Reshaping an antibody Fv against ribosomal protein L7ae

The surface covered by this antibody spans two helices of the target and the strand between them, where hydrophobic side chains lie among polar and charged ones. The target is 50S ribosomal protein L7ae from a Bacillota bacterium. Every structure and outcome here is computed, and binding has not been measured.

Target sequence: MNKLITILGFAQKAGKIASGETATEQVINRKKACLVLVALDASAGTSAKFMELCLKNNIPVFNAGLKLELGNAIGRSPRSCIAFLDNGFARAAIEALKATTEV

Starting Fv: VH: QVQLVQSGAEVKKPGSSVKVSCKASGGSFSNFAISWVRQAPGQGLEWMGGIIRLLGTINYAQKFQGRVTITADESTSTAYMELSSLRSEDTAVYYCARAVLISPEGSTILDVWGQGTLVTVSS VL: AIRMTQSPSSVSASVGDRVTITCRASQGVGNYLAWYQQKPGRAPKLLISTVSNRMSGVPSRFSGGGSGRGFTLTISSLQLEDFATYYCQQSLNGLSTFGQGTKVEIK

In silico complex, binder last:
Amino acid sequence: MNKLITILGFAQKAGKIASGETATEQVINRKKACLVLVALDASAGTSAKFMELCLKNNIPVFNAGLKLELGNAIGRSPRSCIAFLDNGFARAAIEALKATTEV
Amino acid sequence: QVQLVQSGAEVKKPGSSVKVSCKASGGSFSNFAISWVRQAPGQGLEWMGGIIRLLGTINYAQKFQGRVTITADESTSTAYMELSSLRSEDTAVYYCARAVLISPEGSTILDVWGQGTLVTVSS
Amino acid sequence: AIRMTQSPSSVSASVGDRVTITCRASQGVGNYLAWYQQKPGRAPKLLISTVSNRMSGVPSRFSGGGSGRGFTLTISSLQLEDFATYYCQQSLNGLSTFGQGTKVEIK
């Protein structure tokens, strides 16, 4: 989790994050998103919506992080979803997520 | 709409190799990923392997390890599957399918399928 | 490799029947379970991803369920266009396996 939070912070600073439902939906539909994270505590409706949007648009999508963790990592209020706009940051996030699951 | 177009049917002799191409058209991929699945006559689906560019991985089913090689040319949105040391039991329809990555460990679903390529292996 | 076993291997049913197909994994696969429909001479079509997520354009009579090692595909009221072979697929850790298939035939 600490590695993911760090990657989120760097990507936000570089202008490579879209966050919140409206902005995330926009970048998915415009095929700008490289990876989408949907918070583990997102509502079932929100989670289903973004999973379907990502699958339809061939965008990698994972359930990861809590809304509070995702928001804090990018200096914002709790976020149910975020998108990486850059493959380099997306790959770094994937590696951070693999390290988290191996405890 | 994205379509996957595969190379044409082939007739091969035992011991030879076949290379099937799979070109994505009608769109672009932000994260190129393709799986290969075969189906022998009257039989079920059998996953052979896949390539996921975002992860930098190529995974093969153990049954095909050492005989199958999967490659991709992202600039032309084309994947290739080469199967060597062909046997009569390799006679099948070979499908490519676009993969959507749904986990950091490489879990995928196959949302768009090619038309299939019949490979017949006979002496 | 994770083995996926479908049951039944075939089912003979009439239009309007409820059909349930079961898929069992040799170990837990999380929610990385999908269902595909295949008609003769055609490529498979993705119906349901991640256990229960119905794909766009798939009729609501199709539903998926289950967890861990045991999963179901249910067709609540069979239609003529639903006569096909159905496959489950697990994709845990990037190594996929399909079930052997379930053929749904007209009675």

Binder residues carry H: for the heavy chain or L: for the light chain, and unprefixed residues belong to the target. Numbering is sequential along each chain and follows no antibody scheme. Each design is built on and compared with the parent, the best design so far.

What does pairing H:F29N in CDR-H1 with H:L55I in CDR-H2 do?

Result: Predicted affinity is essentially unchanged, and the starting Fv remains the parent. H:Phe29 has no lasting contact, whereas asparagine hydrogen-bonds to the backbone of Asn57 and Asn58. H:Ile55 rests on Ile94, as leucine does. New hydrogen bonds need not bring a net gain.

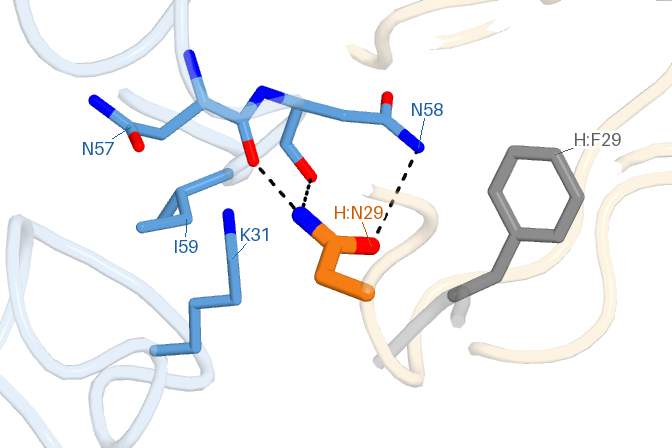
H:F29N near Asn57 and Asn58, with the old side chain gray, the new one orange and target residues blue. In every panel, a dashed line is a polar contact in that particular model; a bond that most other predictions lack is treated as absent in the text.

How does H:P104E in CDR-H3 fare?

Result: Predicted affinity increases, and this design becomes the parent. Glutamate keeps proline's packing against Phe62, Leu97 and Lys98 but leaves Ile94. Its negative charge may suit the nearby lysine, although no salt bridge appears.

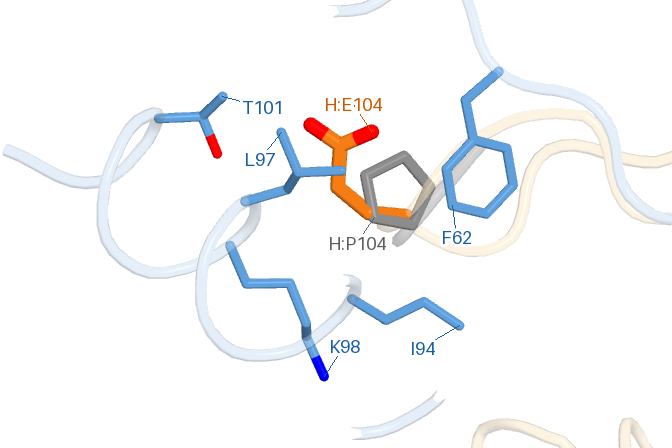
H:P104E among Phe62, Ile94, Leu97 and Lys98.

What happens with the framework mutation L:S49R?

Result: The design ranks far lower and is dropped. Serine only grazes Leu55, while arginine presses against it. A bulky, charged group is probably costly to bury beside this hydrophobic residue.

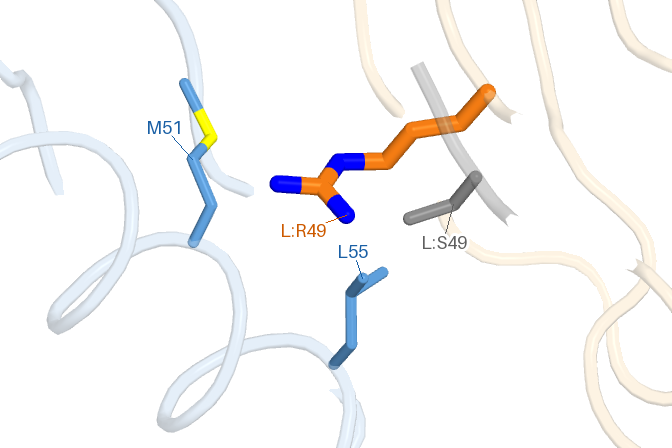
L:S49R beside Met51 and Leu55.

What follows from H:G56D in CDR-H2 plus H:E105R in CDR-H3?

Result: The calculation favors the pair, and both enter the parent. Aspartate lightly meets Arg91, where glycine has no stable contact. H:Glu105 only brushes Thr101, whereas arginine hydrogen-bonds to it, lies against Lys98 and bonds to the backbone of both. H:Arg53 and H:Leu54 also gain backbone hydrogen bonds with Arg91. Either mutation, or both, could be responsible.

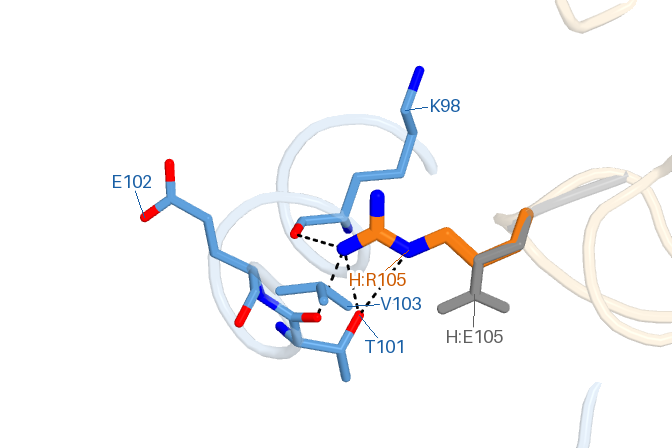
H:E105R near Lys98, Thr101 and Glu102.

How do H:L54I in CDR-H2 and H:V100I in CDR-H3 perform together?

Result: Predicted affinity decreases sharply, so the parent stays. H:Ile54 keeps leucine's contacts with Arg91 and Ile94 but loses Pro60. H:Ile100 sits against Leu55 and Asn58, like valine. Altered branching at the first site or added bulk at the second may spoil the fit.

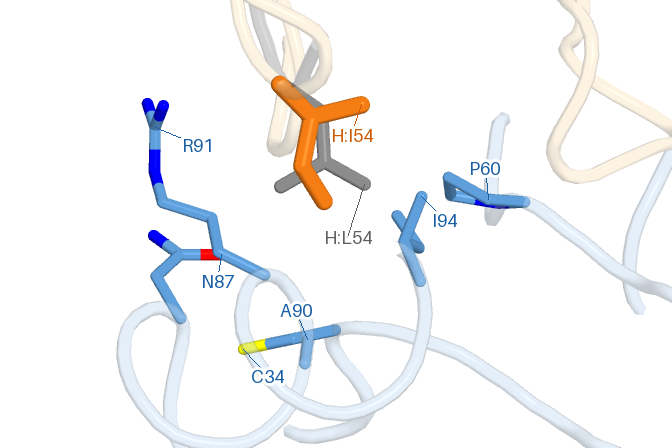
H:L54I among Pro60, Arg91 and Ile94.

What if H:E104P restores the original proline?

Result: The predicted effect is strongly negative, and glutamate is retained. In this parent it contacts Phe62, Leu97 and Lys98 and hydrogen-bonds to Thr101. Proline keeps only the first two, and neighboring H:Arg105 trades a hydrogen bond to Thr101 for one to the Thr100 backbone. The two loop residues may therefore work together.

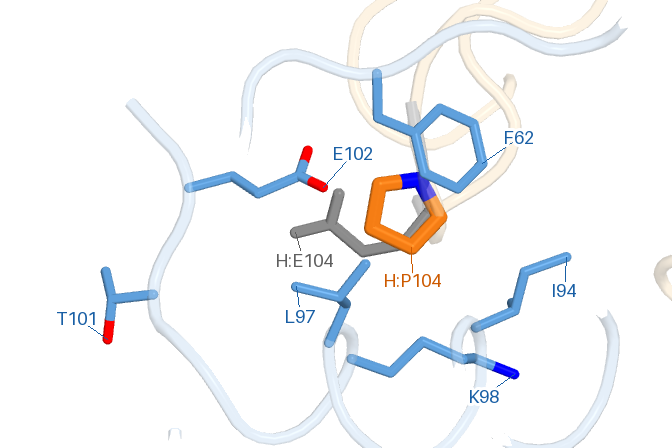
H:E104P near Phe62, Leu97, Lys98 and Thr101.

Where does H:L54Q rank?

Result: It ranks lower and is not kept. Glutamine still meets Pro60 but loses the packing against Ile94 and the backbone hydrogen bond with Arg91. A polar amide seems less suited to this hydrophobic patch, even though the light chain gains contacts with Ala48 and Glu52.

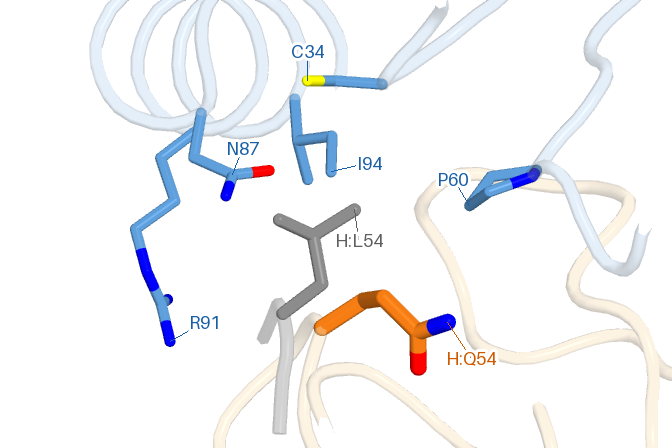
H:L54Q beside Pro60, Arg91 and Ile94.

What does H:I109T do in CDR-H3?

Result: The design ranks about level, and the parent stands. The smaller threonine only skims Leu55, which isoleucine packs against, and H:Arg53 loses its backbone hydrogen bond with Arg91. Neither contact appears essential here.

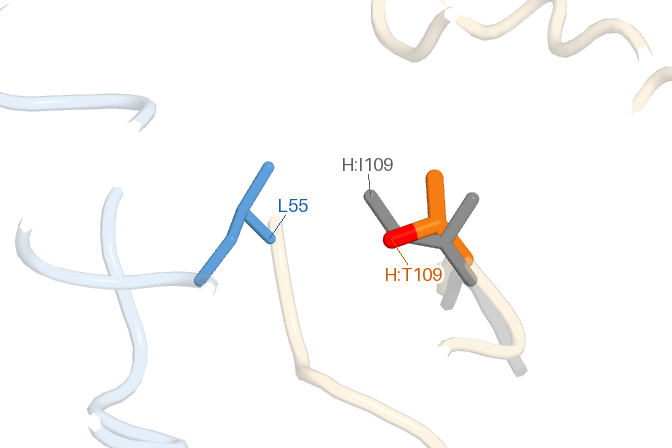
H:I109T next to Leu55.

How does H:E104P fare alongside L:M55L in CDR-L2?

Result: The predicted effect is roughly neutral, and neither mutation is kept. Proline gives up Lys98 and the Thr101 hydrogen bond but gains Ile94. L:Leu55 loses methionine's packing against the target's Leu55 and just reaches Glu52, to which L:Ser56 now hydrogen-bonds. Since proline alone is strongly disfavored, the light-chain change appears to compensate, perhaps through these bonds.

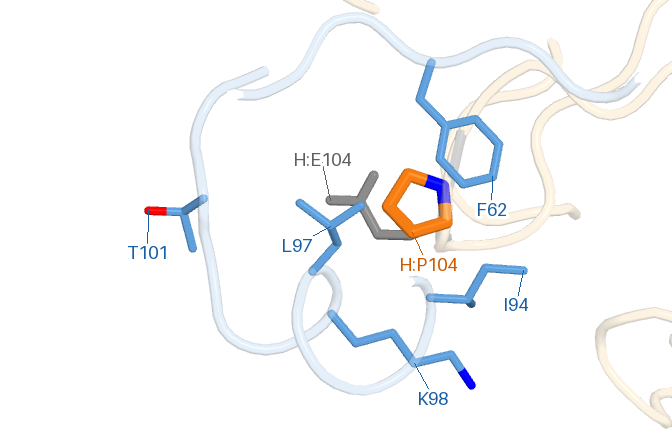
H:E104P among Phe62, Ile94, Leu97 and Lys98.

What is the effect of H:R105W?

Result: Predicted affinity holds about steady, and arginine stays. Tryptophan loses the bonds to the target backbone, keeps a hydrogen bond to Thr101 and lies across Lys98, Thr101 and Glu102. Broader packing may replace the lost polar contacts.

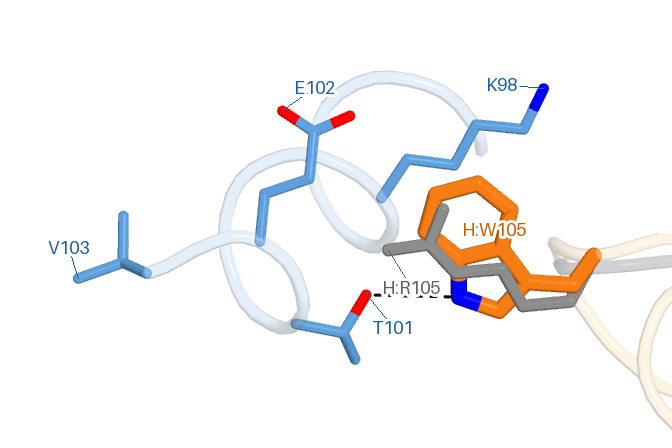
H:R105W near Lys98, Thr101 and Glu102.

How does the calculation judge H:I102N in CDR-H3?

Result: It is heavily disfavored and is discarded. Isoleucine lightly touches Leu55, Val61 and Phe62, while asparagine only grazes Asn63. The binder shifts, losing two backbone hydrogen bonds with Arg91 and the packing of H:Val100 against Asn58, though gaining contacts with Leu55 and Ala48. Isoleucine may help seat the loop.

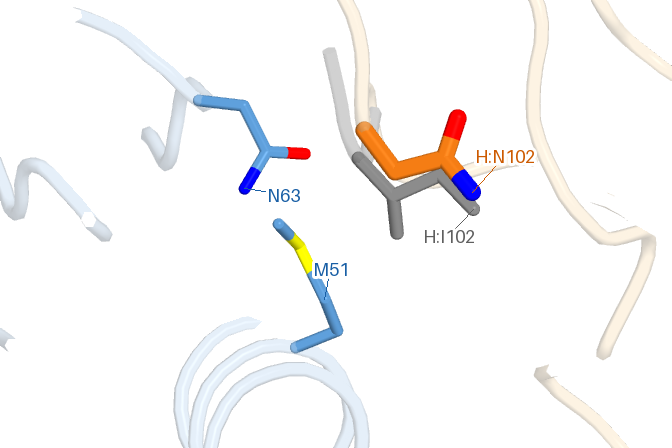
H:I102N near Met51 and Asn63, with the old binder superimposed on the new pose.

What about H:I102L combined with H:E104L?

Result: By the score this design is far inferior, so the parent remains. H:Leu102 still brushes Leu55 and Phe62 but not Val61, and H:Leu104 gains Ile94 while losing the Thr101 hydrogen bond. Elsewhere H:Leu54 trades its bond with Arg91 for packing against Ala90, H:Leu55 leaves Ile94 and H:Val100 leaves Leu55. The loss cannot be assigned to either mutation alone.

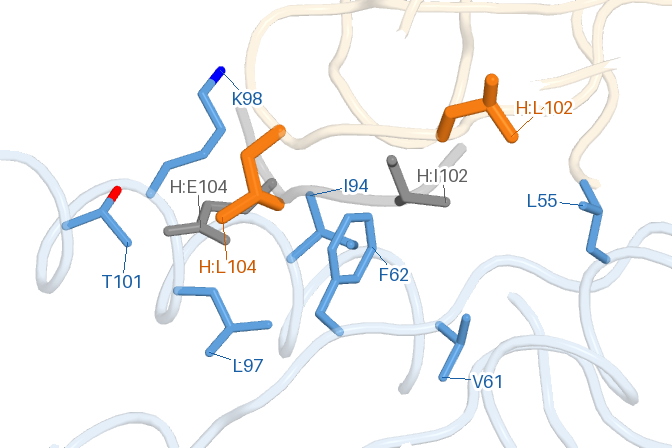
H:I102L and H:E104L with Leu55, Phe62, Ile94 and Thr101.

What comes of H:A99S in CDR-H3?

Result: Predicted affinity decreases greatly, and alanine stays. Both side chains make only glancing contact with Asn58, so the contacts do not explain the drop.

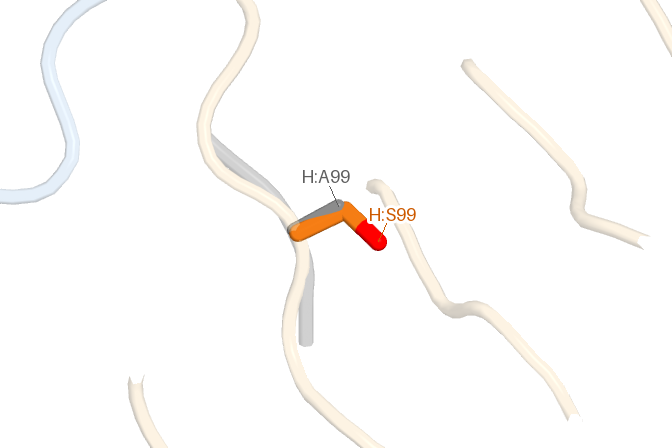
H:A99S, with no target residue close enough to be drawn.

How does H:N31Y in CDR-H1 compare with the parent?

Result: It ranks lower and is set aside. Asparagine lightly meets Asn87, whereas tyrosine leans on Pro60. The ring may crowd a spot already served by H:Leu54 and H:Leu101, but the contacts give no clear cause.

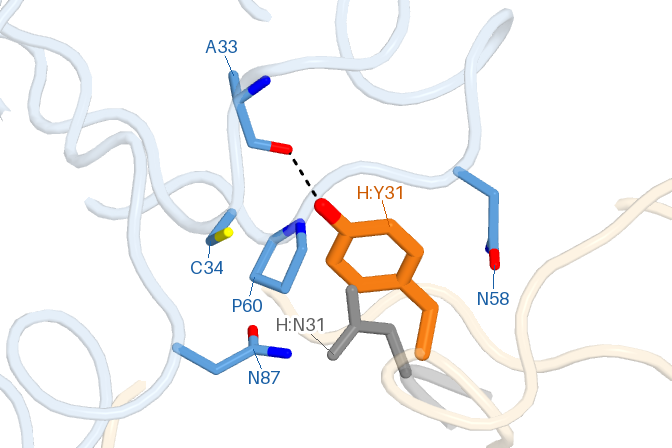
H:N31Y near Pro60 and Asn87.

What does H:D111Y do in CDR-H3?

Result: The predicted effect is positive, and the mutation joins the parent. Aspartate scarcely reaches Leu55 and Asn58, while tyrosine packs against Leu55 and Lys56. L:Met55 and L:Ser56 gain contacts with Glu52, although H:Glu104 leaves Phe62. An aromatic ring probably covers leucine and the lysine's hydrocarbon stem better than a carboxylate can.

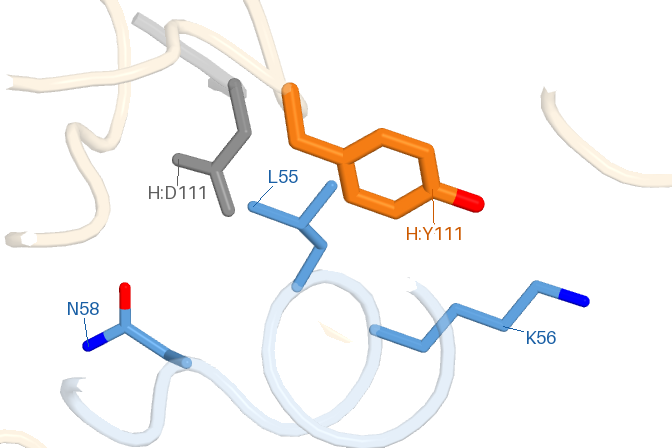
H:D111Y beside Leu55, Lys56 and Asn58.

What happens with L:M55G?

Result: The ranking hardly moves, and methionine is kept. Glycine loses the packing against Glu52 and Leu55, retaining only a faint touch on Glu52. L:Ser56 settles against Glu52 but loses its hydrogen bond to Lys56. The methionine side chain seems dispensable in this parent.

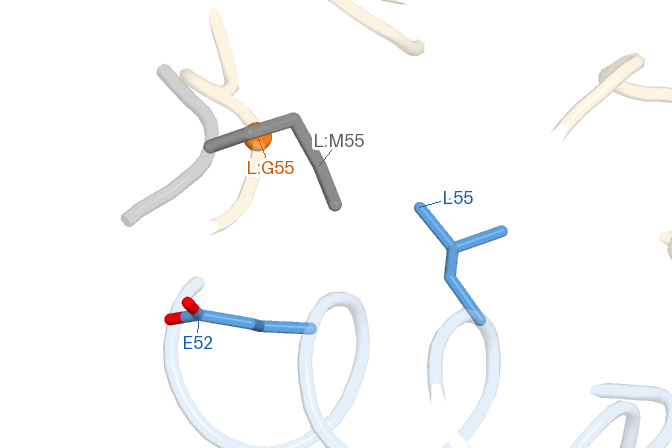
L:M55G near Glu52 and Leu55.

The best design overall carries H:G56D, H:P104E, H:E105R and H:D111Y. It ranks far higher than the start, and its interface is predicted with confidence.

Final Fv: VH: QVQLVQSGAEVKKPGSSVKVSCKASGGSFSNFAISWVRQAPGQGLEWMGGIIRLLDTINYAQKFQGRVTITADESTSTAYMELSSLRSEDTAVYYCARAVLISERGSTILYVWGQGTLVTVSS VL: AIRMTQSPSSVSASVGDRVTITCRASQGVGNYLAWYQQKPGRAPKLLISTVSNRMSGVPSRFSGGGSGRGFTLTISSLQLEDFATYYCQQSLNGLSTFGQGTKVEIK

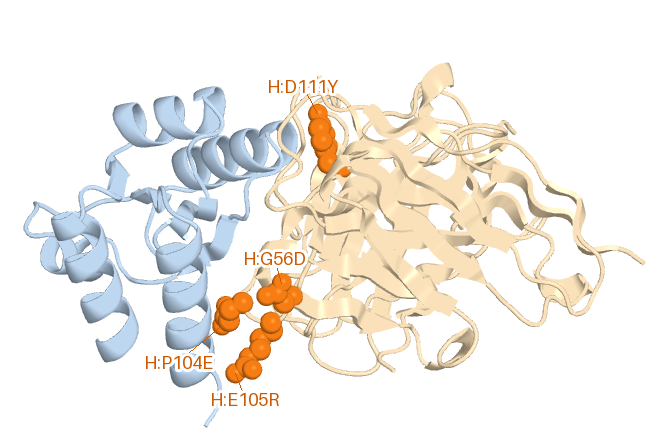
The final complex, with the target pale blue, the binder pale orange and the mutated side chains as orange spheres.

The predictions favor a binder that covers the target's hydrophobic center with closely fitting side chains. H:Leu101 lies on Pro60 and Phe62 and pairs its backbone with Val61, H:Leu54 bridges Pro60 and Ile94, and H:Val100 and the aromatic H:Tyr111 cover Leu55. H:Ala99 and H:Ile102 are worth preserving despite their sparse contacts.

At the rim, the favored design uses polar residues. H:Glu104 hydrogen-bonds to Thr101, H:Asp56 forms a modelled salt bridge with Arg91, and L:Ser56 bonds to Glu52 and Lys56. A large side chain, H:Arg105 or H:Trp105, suits the area around Lys98, while H:Ile109 and L:Met55 tolerate the smaller replacements tried.

The calculation disfavors the polar substitutions tried at H:Leu54, H:Ala99 and H:Ile102, arginine at L:Ser49, tyrosine at H:Asn31 and a lone return to H:Pro104. Added contact alone does not reliably raise predicted affinity for this surface.